A binder for this site has to grip a surface of mixed character, where exposed hydrophobic side chains lie among amides and hydroxyls. Burying the former is favorable, but covering the latter costs them their water, so nonpolar packing has to be combined with well-placed hydrogen bonds. The target is the phosphatase-like domain of a beta-lactamase hydrolase-like protein from Methylobacillus, and the binder is a 125-residue nanobody. All structures and effects described here come from computation, and none was measured by experiment.

Target sequence: MTLTTNTFSDKFSSCPQLTVEQVADAAAAGFKTIINNRPDGEGGAEQPRSEDIRQAAEAHGLRYVHIPVVPGQMTPAQVEELAALLPSLPTPILGFCKLGTRAVNIYQQALARSPQS

Starting nanobody: QVQLVESGGGSVQAGGSLRLSCAASGTKLRILAAGWFRQAPGKEREGVAALNSFFGITYYADSVKGRFTVSLDNAKNTVYLQMNSLKPEDTALYYCAASFWVDDPDDWIGNFDYWGQGTQVTVSA

Modelled complex:
Amino acid sequence: MTLTTNTFSDKFSSCPQLTVEQVADAAAAGFKTIINNRPDGEGGAEQPRSEDIRQAAEAHGLRYVHIPVVPGQMTPAQVEELAALLPSLPTPILGFCKLGTRAVNIYQQALARSPQS
Amino acid sequence: QVQLVESGGGSVQAGGSLRLSCAASGTKLRILAAGWFRQAPGKEREGVAALNSFFGITYYADSVKGRFTVSLDNAKNTVYLQMNSLKPEDTALYYCAASFWVDDPDDWIGNFDYWGQGTQVTVSA
């Protein structure tokens, strides 16, 4: 297995930057949604573009969401955007950014928007 | 409201063991980093042990290395401090601290958002 993930729950895991090739590994591992929290261009020419990851995800039948979060600058609007999407996203979800930290942080904050659960 | 509740403190003779627990309540958020701190009377609070579960990193003060172990039970959202081979110098009020946010790996120990009220550990000679 070429994909190392950090399991947060049965519904969400995070990982560092995915390659286009690793999208197939995510599908094989059973993930149904990929969330990209990394702005395009952040890692220069070596960073896969969001569009390339999206095309690979959709080719494998996965949902794809791109909510770019600049390091240290996550906003309430970004949290609200994810919170609104979560009920419709098939699980388990794999979230990524450069290291996975932004992905787990925004996911946790979006979950906290569910006061009745 | 988020609350951290410590338990497991008490009195023990030198050479003994105690296990402290720190449970997070009032939140759906999971602990991603946690630490144990202690303050003896008349001294500044000092860090004892910490962990960052996201990066898999632990920290121990030199005075407790090899004797104390910090751990996290994700299912119970509870942090533990196993304290073995206790010495009178370990006597202090022990505080749990936790964060539900993952910071940069180089500066995570000092950035805990929530703190417990403390549990007393007393080690007699």
């Amino acid at each position: 297995m070429t994909l190392t993930t950090n399991t947060f729950s049965d519904k969400f895991s995070s990982c560092p930057q995915l390659t286009v090739e690793q999208v197939a590994d995510a599908a094989a591992a059973g993930f149904k949604t990929i969330i990209n929290n990394r702005p395009d261009g952040e890692g220069g020419a070596e960073q896969p573009r969001s569009e390339d990851i999206r095309q690979a995800a959709e080719a494998h039948g996965l949902r794809y969401v791109h909510i770019p979060v600049v390091p240290g600058q996550m906003t309430p609007a970004q949290v609200e955007e994810l919170a609104a999407l979560l009920p419709s996203l098939p699980t388990p979800i794999l979230g990524f950014c450069k290291l996975g930290t932004r992905a787990v942080n925004i996911y946790q904050q979006a979950l906290a928007r569910s006061p009745q659960s | 409201q988020v609350q951290l509740v410590e338990s497991g403190g008490g009195s023990v003779q030198a050479g003994g063991s105690l296990r402290l627990s720190c449970a997070a309540s009032g939140t759906k958020l999971r602990i991603l980093a946690a630490g144990w701190f202690r303050q003896a009377p008349g001294k500044e609070r000092e860090g004892v042990a910490a962990l960052n579960s996201f990066f898999g990193i632990t920290y121990y003060a030199d005075s407790v290395k090899g004797r104390f172990t910090v751990s996290l039970d994700n299912a119970k959202n509870t942090v533990y401090l196993q304290m073995n081979s206790l010495k009178p110098e370990d006597t202090a009020l022990y505080y749990c601290a936790a964060s539900f946010w993952v910071d940069d790996p180089d500066d995570w120990i000092g950035n805990f958002d929530y703190w417990g009220q403390g549990t007393q550990v007393t080690v007699s000679a």

Residues are numbered sequentially along each chain, without an antibody numbering scheme, and substitutions always refer to the binder. At the start, the binder's CDR1 lies against the target's strand residue Phe8 and helix residues Val104, Gln108 and Ala112. CDR2 covers the target's Asn6, Gly100, Thr101 and Val104, while CDR3 meets its Met74, Thr101, Asn105 and Gln108. Each round modifies the working design, meaning the best one so far.

Round 1 makes L29N+R30K+S53R+F54D. The binder's Leu29 packs on the target's Gln108 and Ala112, and Arg30 rests on Phe8 while hydrogen-bonding to its backbone. Ser53 has no steady contact, and Phe54 covers the target's Asn6, Gly100, Thr101 and Val104. In silico, affinity declines sharply relative to the working design, and no reliable pose emerges. Replacing two hydrophobic contacts with an amide and a carboxylate probably removes much of the packing.

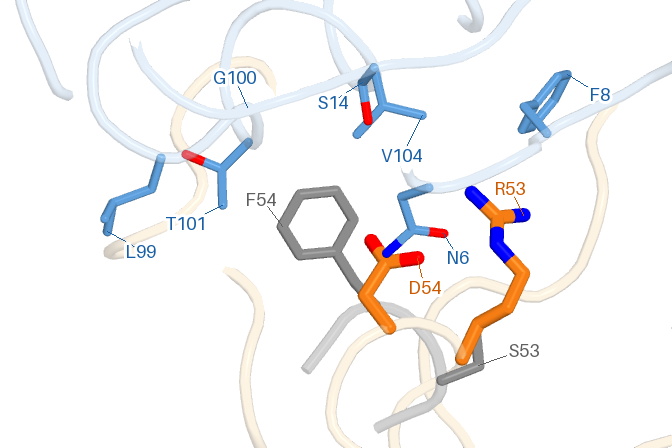
F54D and S53R are laid onto the earlier pose near the target's Asn6, Phe8, Thr101 and Val104, with old side chains gray, new ones orange and target residues blue. Throughout, dashed lines are the polar contacts of just the one model drawn; the text goes by what most predictions agree on, which may be fewer bonds.

Round 2 makes K28I+I109V. The binder's Lys28 only grazes the target's Ser117, and Ile109 has no steady contact. Engineered into the working design, the pair is predicted to tighten binding, and it is carried forward. Ile28 lightly touches the target's Leu111 and Ala112, Val109 stays off the target, and the binder's Asp104 gains a hydrogen bond to the target's Thr101. A nonpolar side chain plausibly suits that end of the helix better than lysine, though neither substitution is tested alone.

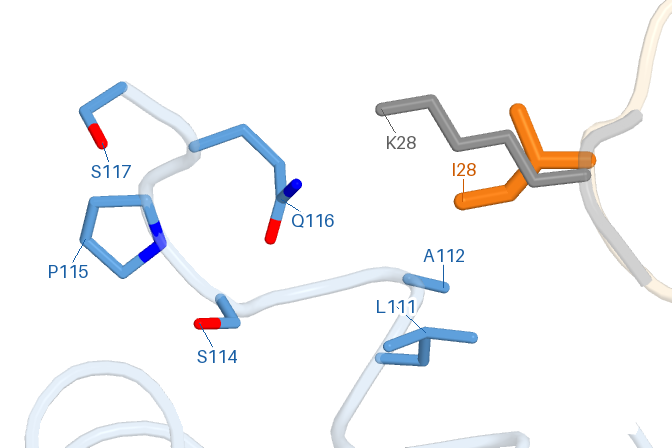
K28I is shown with the target's Leu111, Ala112 and Ser117.

Round 3 makes F100Y+D104I in CDR3. Phe100 hydrogen-bonds through its backbone to the target's Gln108, while Asp104 packs on the target's Leu99 and bonds to Thr101. We'd expect this variant to bind more weakly than the working design. Tyr100 keeps the backbone bond, but Ile104 makes no steady contact. Isoleucine cannot accept a hydrogen bond from threonine, which may account for the decline.

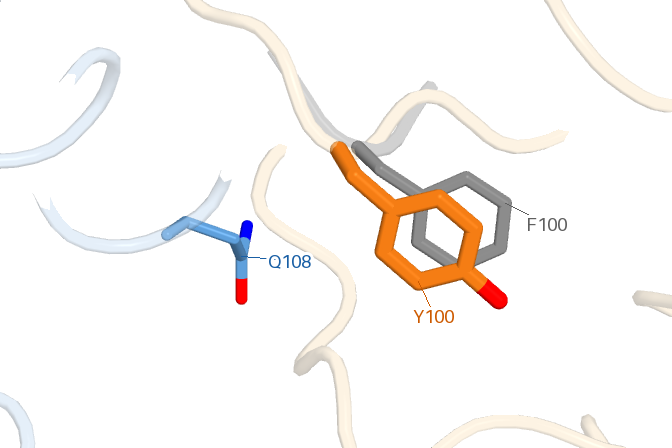
F100Y is shown beside the target's Gln108.

Round 4 makes L29Q+V102L+D103H+D104Y. Leu29 now packs on the target's Gln108, and Val102 packs on Thr101 and bonds through its backbone to Asn105. Asp103 brushes the target's Thr101, and Asp104 holds Leu99 and Thr101. Computed affinity falls steeply, with no dependable pose. Three larger side chains in a row may crowd the start of the target's helix, although the polar residue at binder position 29 could also contribute.

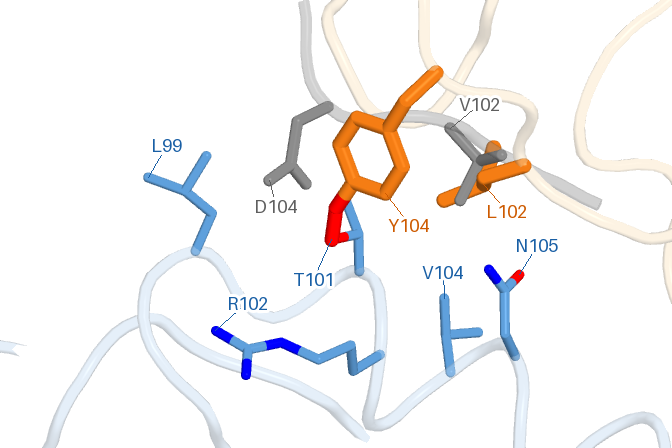
V102L and D104Y are shown with the target's Leu99, Thr101, Val104 and Asn105.

Round 5 makes F55T+D104T. Both original residues engage the target's Thr101, Phe55 by packing and Asp104 by a hydrogen bond. Together the substitutions are predicted to loosen binding greatly, and the nanobody has no well-defined placement. Threonine offers neither the ring's surface nor the carboxylate's reach, so two holds on one target residue are probably lost together.

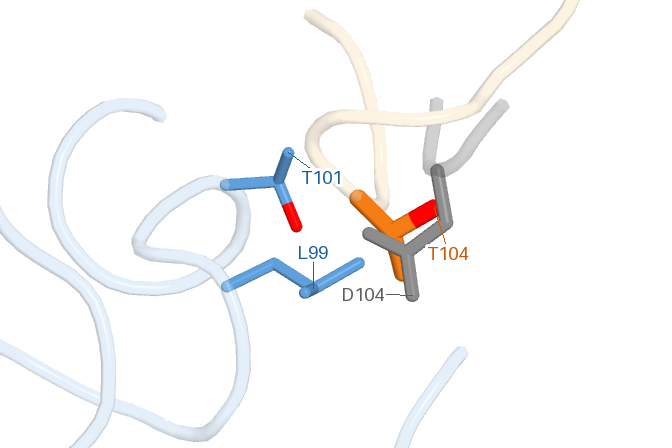
D104T is overlaid on the earlier pose by the target's Leu99 and Thr101.

Round 6 makes A33T+W101L+D106P+D107N. Of the four original residues, only Trp101 has steady contacts, packing on the target's Met74 and Asn105. Here we'd expect much stronger binding, and this variant becomes the working design. Leu101 gives up Met74 and lies along the target's helix on Asn105 and Gln109, while the other three new residues stay off the target. Elsewhere, the binder's Leu29 regains the target's Ala112, Asp104 packs on Thr101, and Pro105 reaches Leu99. The smaller leucine may let CDR3 settle closer, and the proline and the loss of two negative charges may favor the bound loop shape. The credit belongs to the set.

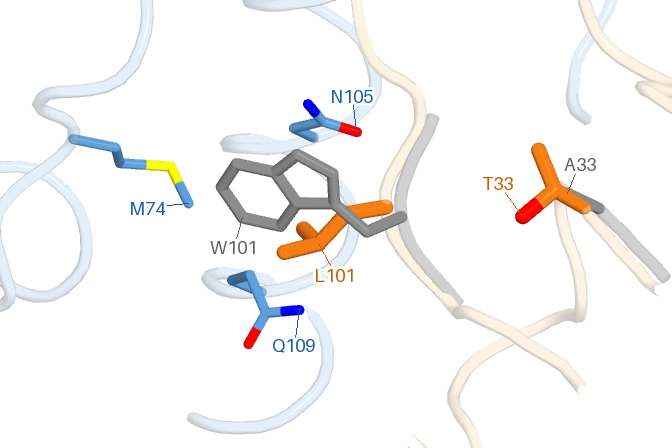
W101L and A33T are shown with the target's Met74, Asn105 and Gln109.

Round 7 makes R30I+V109S. Arg30 packs on the target's Phe8, bonds to that residue's backbone, and uses its own backbone to bond to Gln108. Val109 has no steady contact. Modelled affinity declines relative to the working design. Ile30 keeps only the Gln108 bond, the binder's Phe54 loses the target's Asn6, and Ile28 loses Ala112. Extra packing by the binder's Leu29 and Leu32 apparently does not compensate, which suggests that arginine helps tether the nanobody to the target's strand.

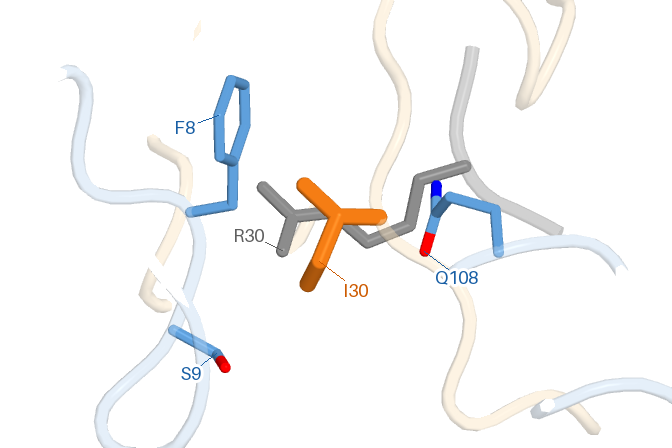
R30I is shown with the target's Phe8, Ser9 and Gln108.

Round 8 makes R30K+F100L, changing the same arginine and the phenylalanine whose backbone bonds to the target's Gln108. The pair is predicted to loosen binding substantially. Both backbone bonds to Gln108 survive and Lys30 still packs on the target's Phe8, but the hydrogen bond to Phe8 disappears. The binder's Ile28 and Pro105 also lose contacts, while Leu29 gains one. Positive charge seems an incomplete substitute for the guanidinium group, and the ring at binder position 100 may support its own loop.

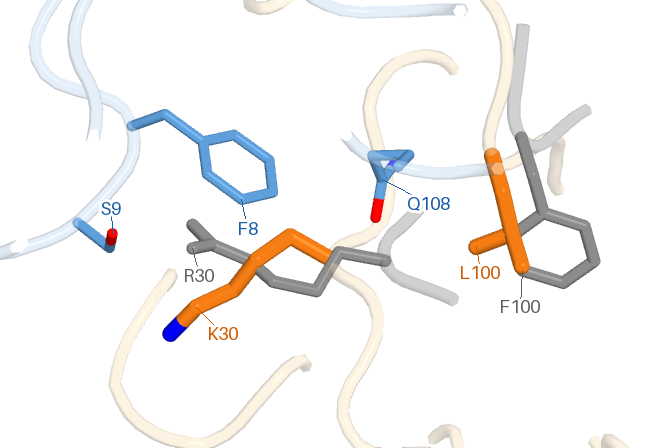
R30K and F100L are shown with the target's Phe8, Ser9 and Gln108.

Round 9 makes I28S+L29H+L32I+F54D. Ile28 and Leu29 together cover the target's Gln108, Leu111 and Ala112, and Leu32 lightly touches Phe8 and the helix. Phe54 retains its broad patch and now also bonds through its backbone to the target's Asn6. We'd expect far weaker binding, and no credible pose is found. Polar replacements in both CDR1 and CDR2 likely strip away two hydrophobic anchors.

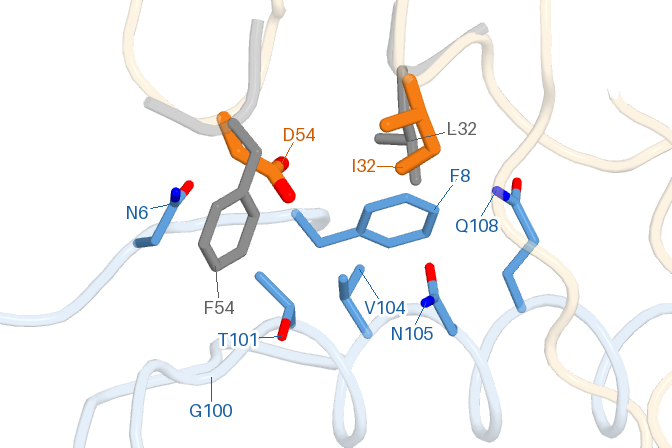
F54D and L32I are placed on the earlier pose among the target's Asn6, Phe8, Val104 and Gln108.

Round 10 makes R30P+F54I+F55L+D104E. Arg30 holds the target's Phe8 and Gln108, while the other three residues converge on its Thr101. In silico, affinity drops far below the working design's, without a settled pose. Proline lacks a backbone NH and may distort CDR1, aliphatic side chains replace two flat rings, and glutamate extends the carboxylate's reach. Any of these could be responsible.

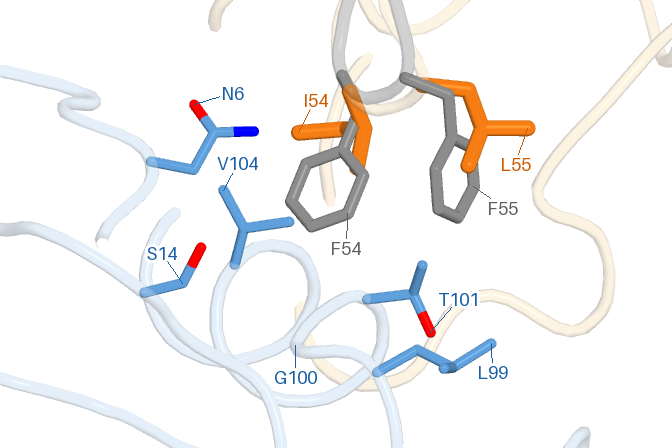
F54I and F55L are superimposed on the earlier pose near the target's Asn6, Gly100, Thr101 and Val104.

Round 11 makes I28T+L101P. Ile28 packs on the target's Leu111 and Ala112, and Leu101 on its Asn105 and Gln109. These substitutions are predicted to weaken binding severely, and the pose becomes uncertain. Proline sits between the two CDR3 residues whose backbones bond to the target's helix and may misalign them. Threonine also offers less nonpolar surface than isoleucine.

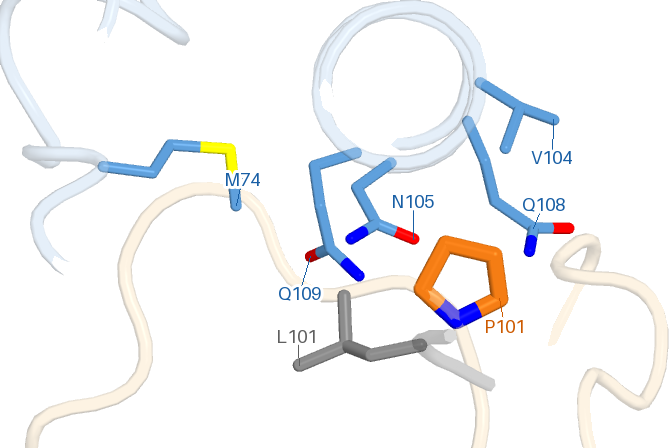
L101P is laid onto the earlier pose beside the target's Asn105, Gln108 and Gln109.

Round 12 makes F54L+F55Y, confined to CDR2. Phe54 spans the target's Asn6, Gly100, Thr101 and Val104, and Phe55 packs on Thr101. Binding is expected to be much weaker than the working design's. Leu54 retains only the target's Val104, and the binder's Pro105 loses Leu99. Tyr55 keeps its packing and adds a bond to the backbone of the target's Thr101. The shrunken footprint suggests that hydrophobicity alone is insufficient at position 54, where a flat ring can lie across glycine and its neighbors.

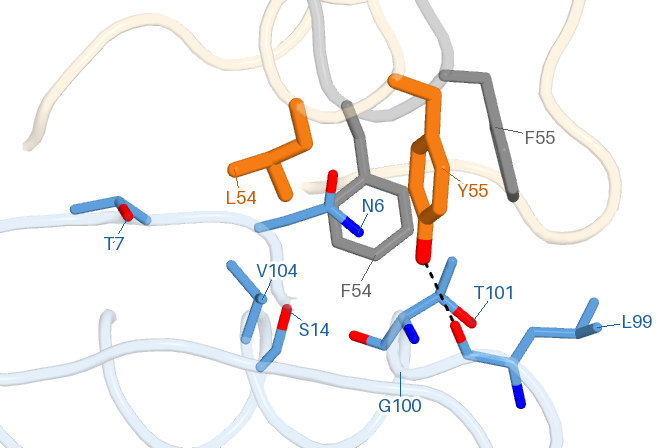
F54L and F55Y are shown with the target's Asn6, Gly100, Thr101 and Val104.

Round 13 makes L29N+D103S. Leu29 packs on the target's Gln108 and Ala112, while Asp103 just skims Thr101. Computed affinity decreases relative to the working design. Asn29 keeps Gln108 but loses Ala112, Ser103 has no steady contact, and the binder's Pro105 leaves the target's Leu99. An amide is probably a poorer partner than leucine for alanine's methyl group.

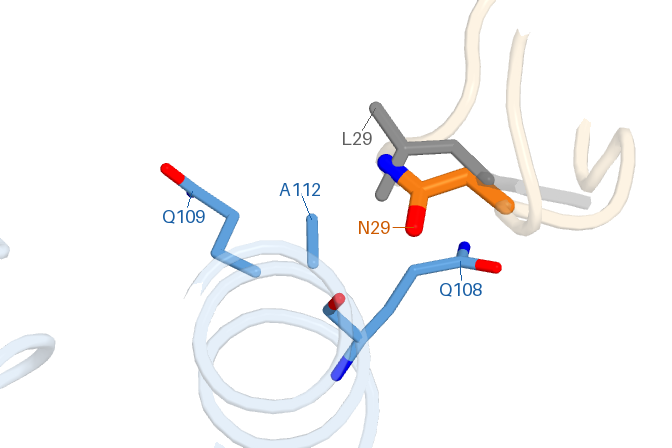
L29N is shown with the target's Gln108, Gln109 and Ala112.

Round 14 makes L29A+F54L+F55W+D104E. Leu29 lies on the target's Gln108 and Ala112, and the other three residues surround its Thr101. The combination is predicted to loosen binding markedly, leaving no trustworthy pose. Smaller side chains at binder positions 29 and 54 probably sacrifice packing, while the larger ones at 55 and 104 may fit poorly around the threonine.

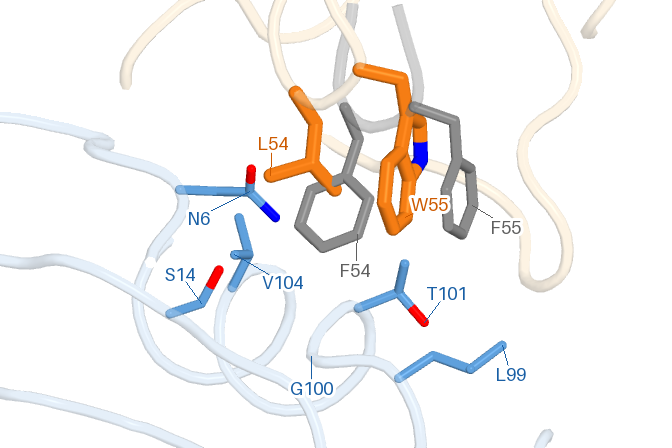
F54L and F55W are overlaid on the earlier pose by the target's Asn6, Leu99, Thr101 and Val104.

Round 15 makes R30T+F54Y+V102A+P105S. Arg30 holds the target's Phe8 and Gln108, Phe54 covers the patch around Gly100, Val102 meets Thr101 and Asn105, and Pro105 packs on Leu99. We'd expect considerably weaker binding. Tyr54 keeps the packing and bonds to the target's Ser14 and the backbone of Leu99, though its backbone bond to Asn6 is gone. Ala102 keeps its partners, but Thr30 loses the bond to the target's Phe8 and Ser105 loses Leu99. The binder's Leu29 and Leu101 also shed contacts. These scattered losses may outweigh the new bonds, so tyrosine itself cannot be judged here.

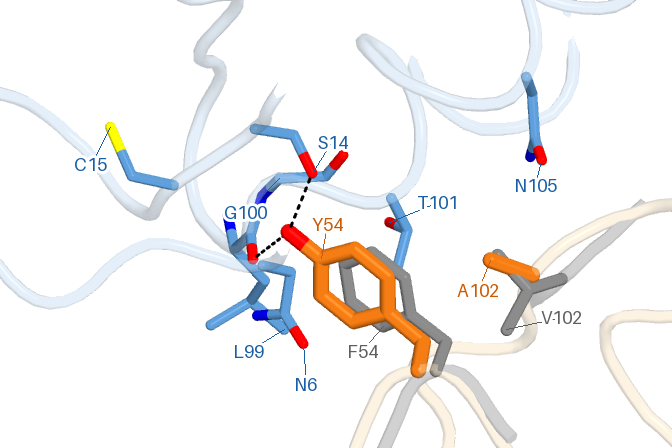
F54Y and V102A are shown with the target's Asn6, Ser14, Leu99, Thr101 and Asn105.

Round 16 makes L32M+F100Q. Leu32 makes glancing contact with the target's Phe8, Val104, Asn105 and Gln108, and Phe100 contributes its backbone bond to Gln108. Modelled affinity declines steeply. Gln100 preserves that bond, Met32 still grazes the target's Val104 and Gln108, and the binder's Ile28 loses Ala112. Such small contact changes do not explain so large a drop. The original side chains may help shape the loops.

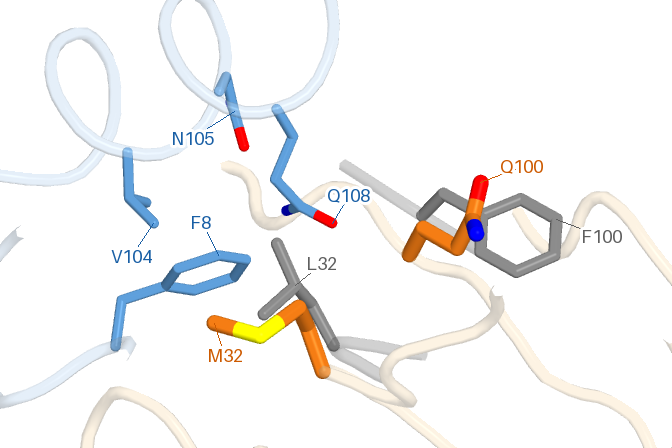
L32M and F100Q are shown with the target's Phe8, Val104, Asn105 and Gln108.

Round 17 makes R30Y+L101R, replacing the arginine on the target's Phe8 and the leucine on its Asn105 and Gln109. The pair is predicted to loosen binding. Tyr30 packs on the target's Phe8 and Ser9 and keeps the Gln108 bond, but makes no hydrogen bond to Phe8. Arg101 only brushes Asn105, and neighboring contacts rearrange with both gains and losses. Added packing on the strand seemingly cannot make up for the missing bond and the thinner contact with the helix.

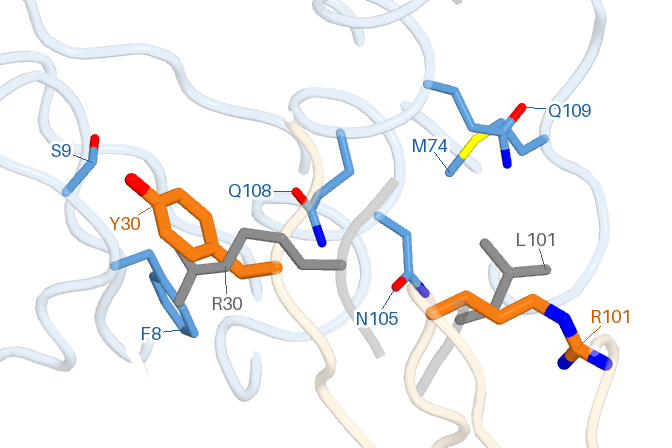
R30Y and L101R are shown with the target's Phe8, Ser9, Asn105 and Gln109.

Round 18 makes L29V+F54L+F100Y+L101P. Leu29, Phe100 and Leu101 line the target's helix from Asn105 to Ala112, and Phe54 covers the patch at its start. We'd expect much weaker binding, and no convincing pose forms. Leucine at binder position 54 and proline at 101 both recur from earlier unfavorable sets, again suggesting lost packing and a distorted CDR3.

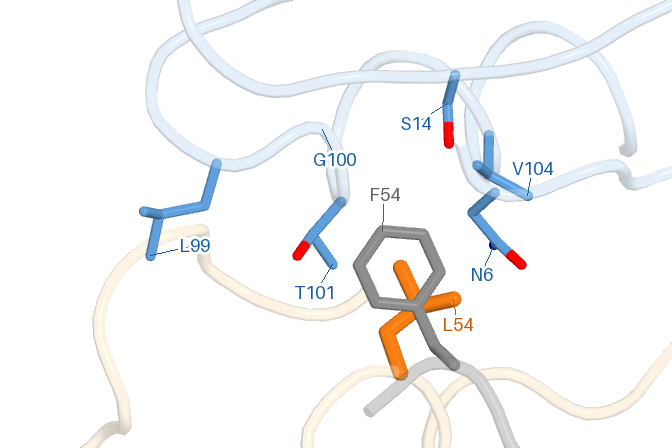
F54L is shown with the target's Asn6, Gly100, Thr101 and Val104.

The best design overall comes from round 6 and carries K28I+A33T+W101L+D106P+D107N+I109V. Its interface is modelled with confidence, and it is predicted to bind far better than the starting nanobody.

Final nanobody: QVQLVESGGGSVQAGGSLRLSCAASGTILRILTAGWFRQAPGKEREGVAALNSFFGITYYADSVKGRFTVSLDNAKNTVYLQMNSLKPEDTALYYCAASFLVDDPPNWVGNFDYWGQGTQVTVSA

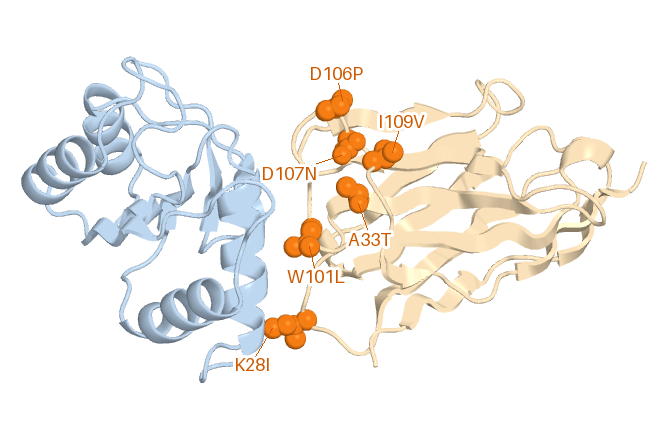
The whole final complex shows the target in pale blue and the binder in pale orange, with side chains that differ from the start as orange spheres.

Because every round changes several residues, preferences at single positions remain inferences. The predictions favor nonpolar side chains along the target's helix, with the binder's Ile28 and Leu29 around Leu111 and Ala112, and its Leu101 on Asn105 and Gln109. They favor arginine at binder position 30, the only residue tried there that shows a hydrogen bond to the target's Phe8 backbone. Around the target's Thr101, they favor flat rings at binder positions 54 and 55, valine at 102 and a short carboxylate at 104, with the binder's Pro105 against the target's Leu99. The backbones of binder residues 30, 100 and 102 should stay placed to bond with the target's Gln108 and Asn105, and Phe100 is worth keeping even though its modelled contact is through the backbone.

The predictions disfavor polar or smaller residues at binder positions 28 and 29, aliphatic or acidic ones at 54, proline at 30 or 101, and replacement of Asp104, even by glutamate. In these models, variants that add a hydrogen bond while giving up established packing are expected to bind more weakly.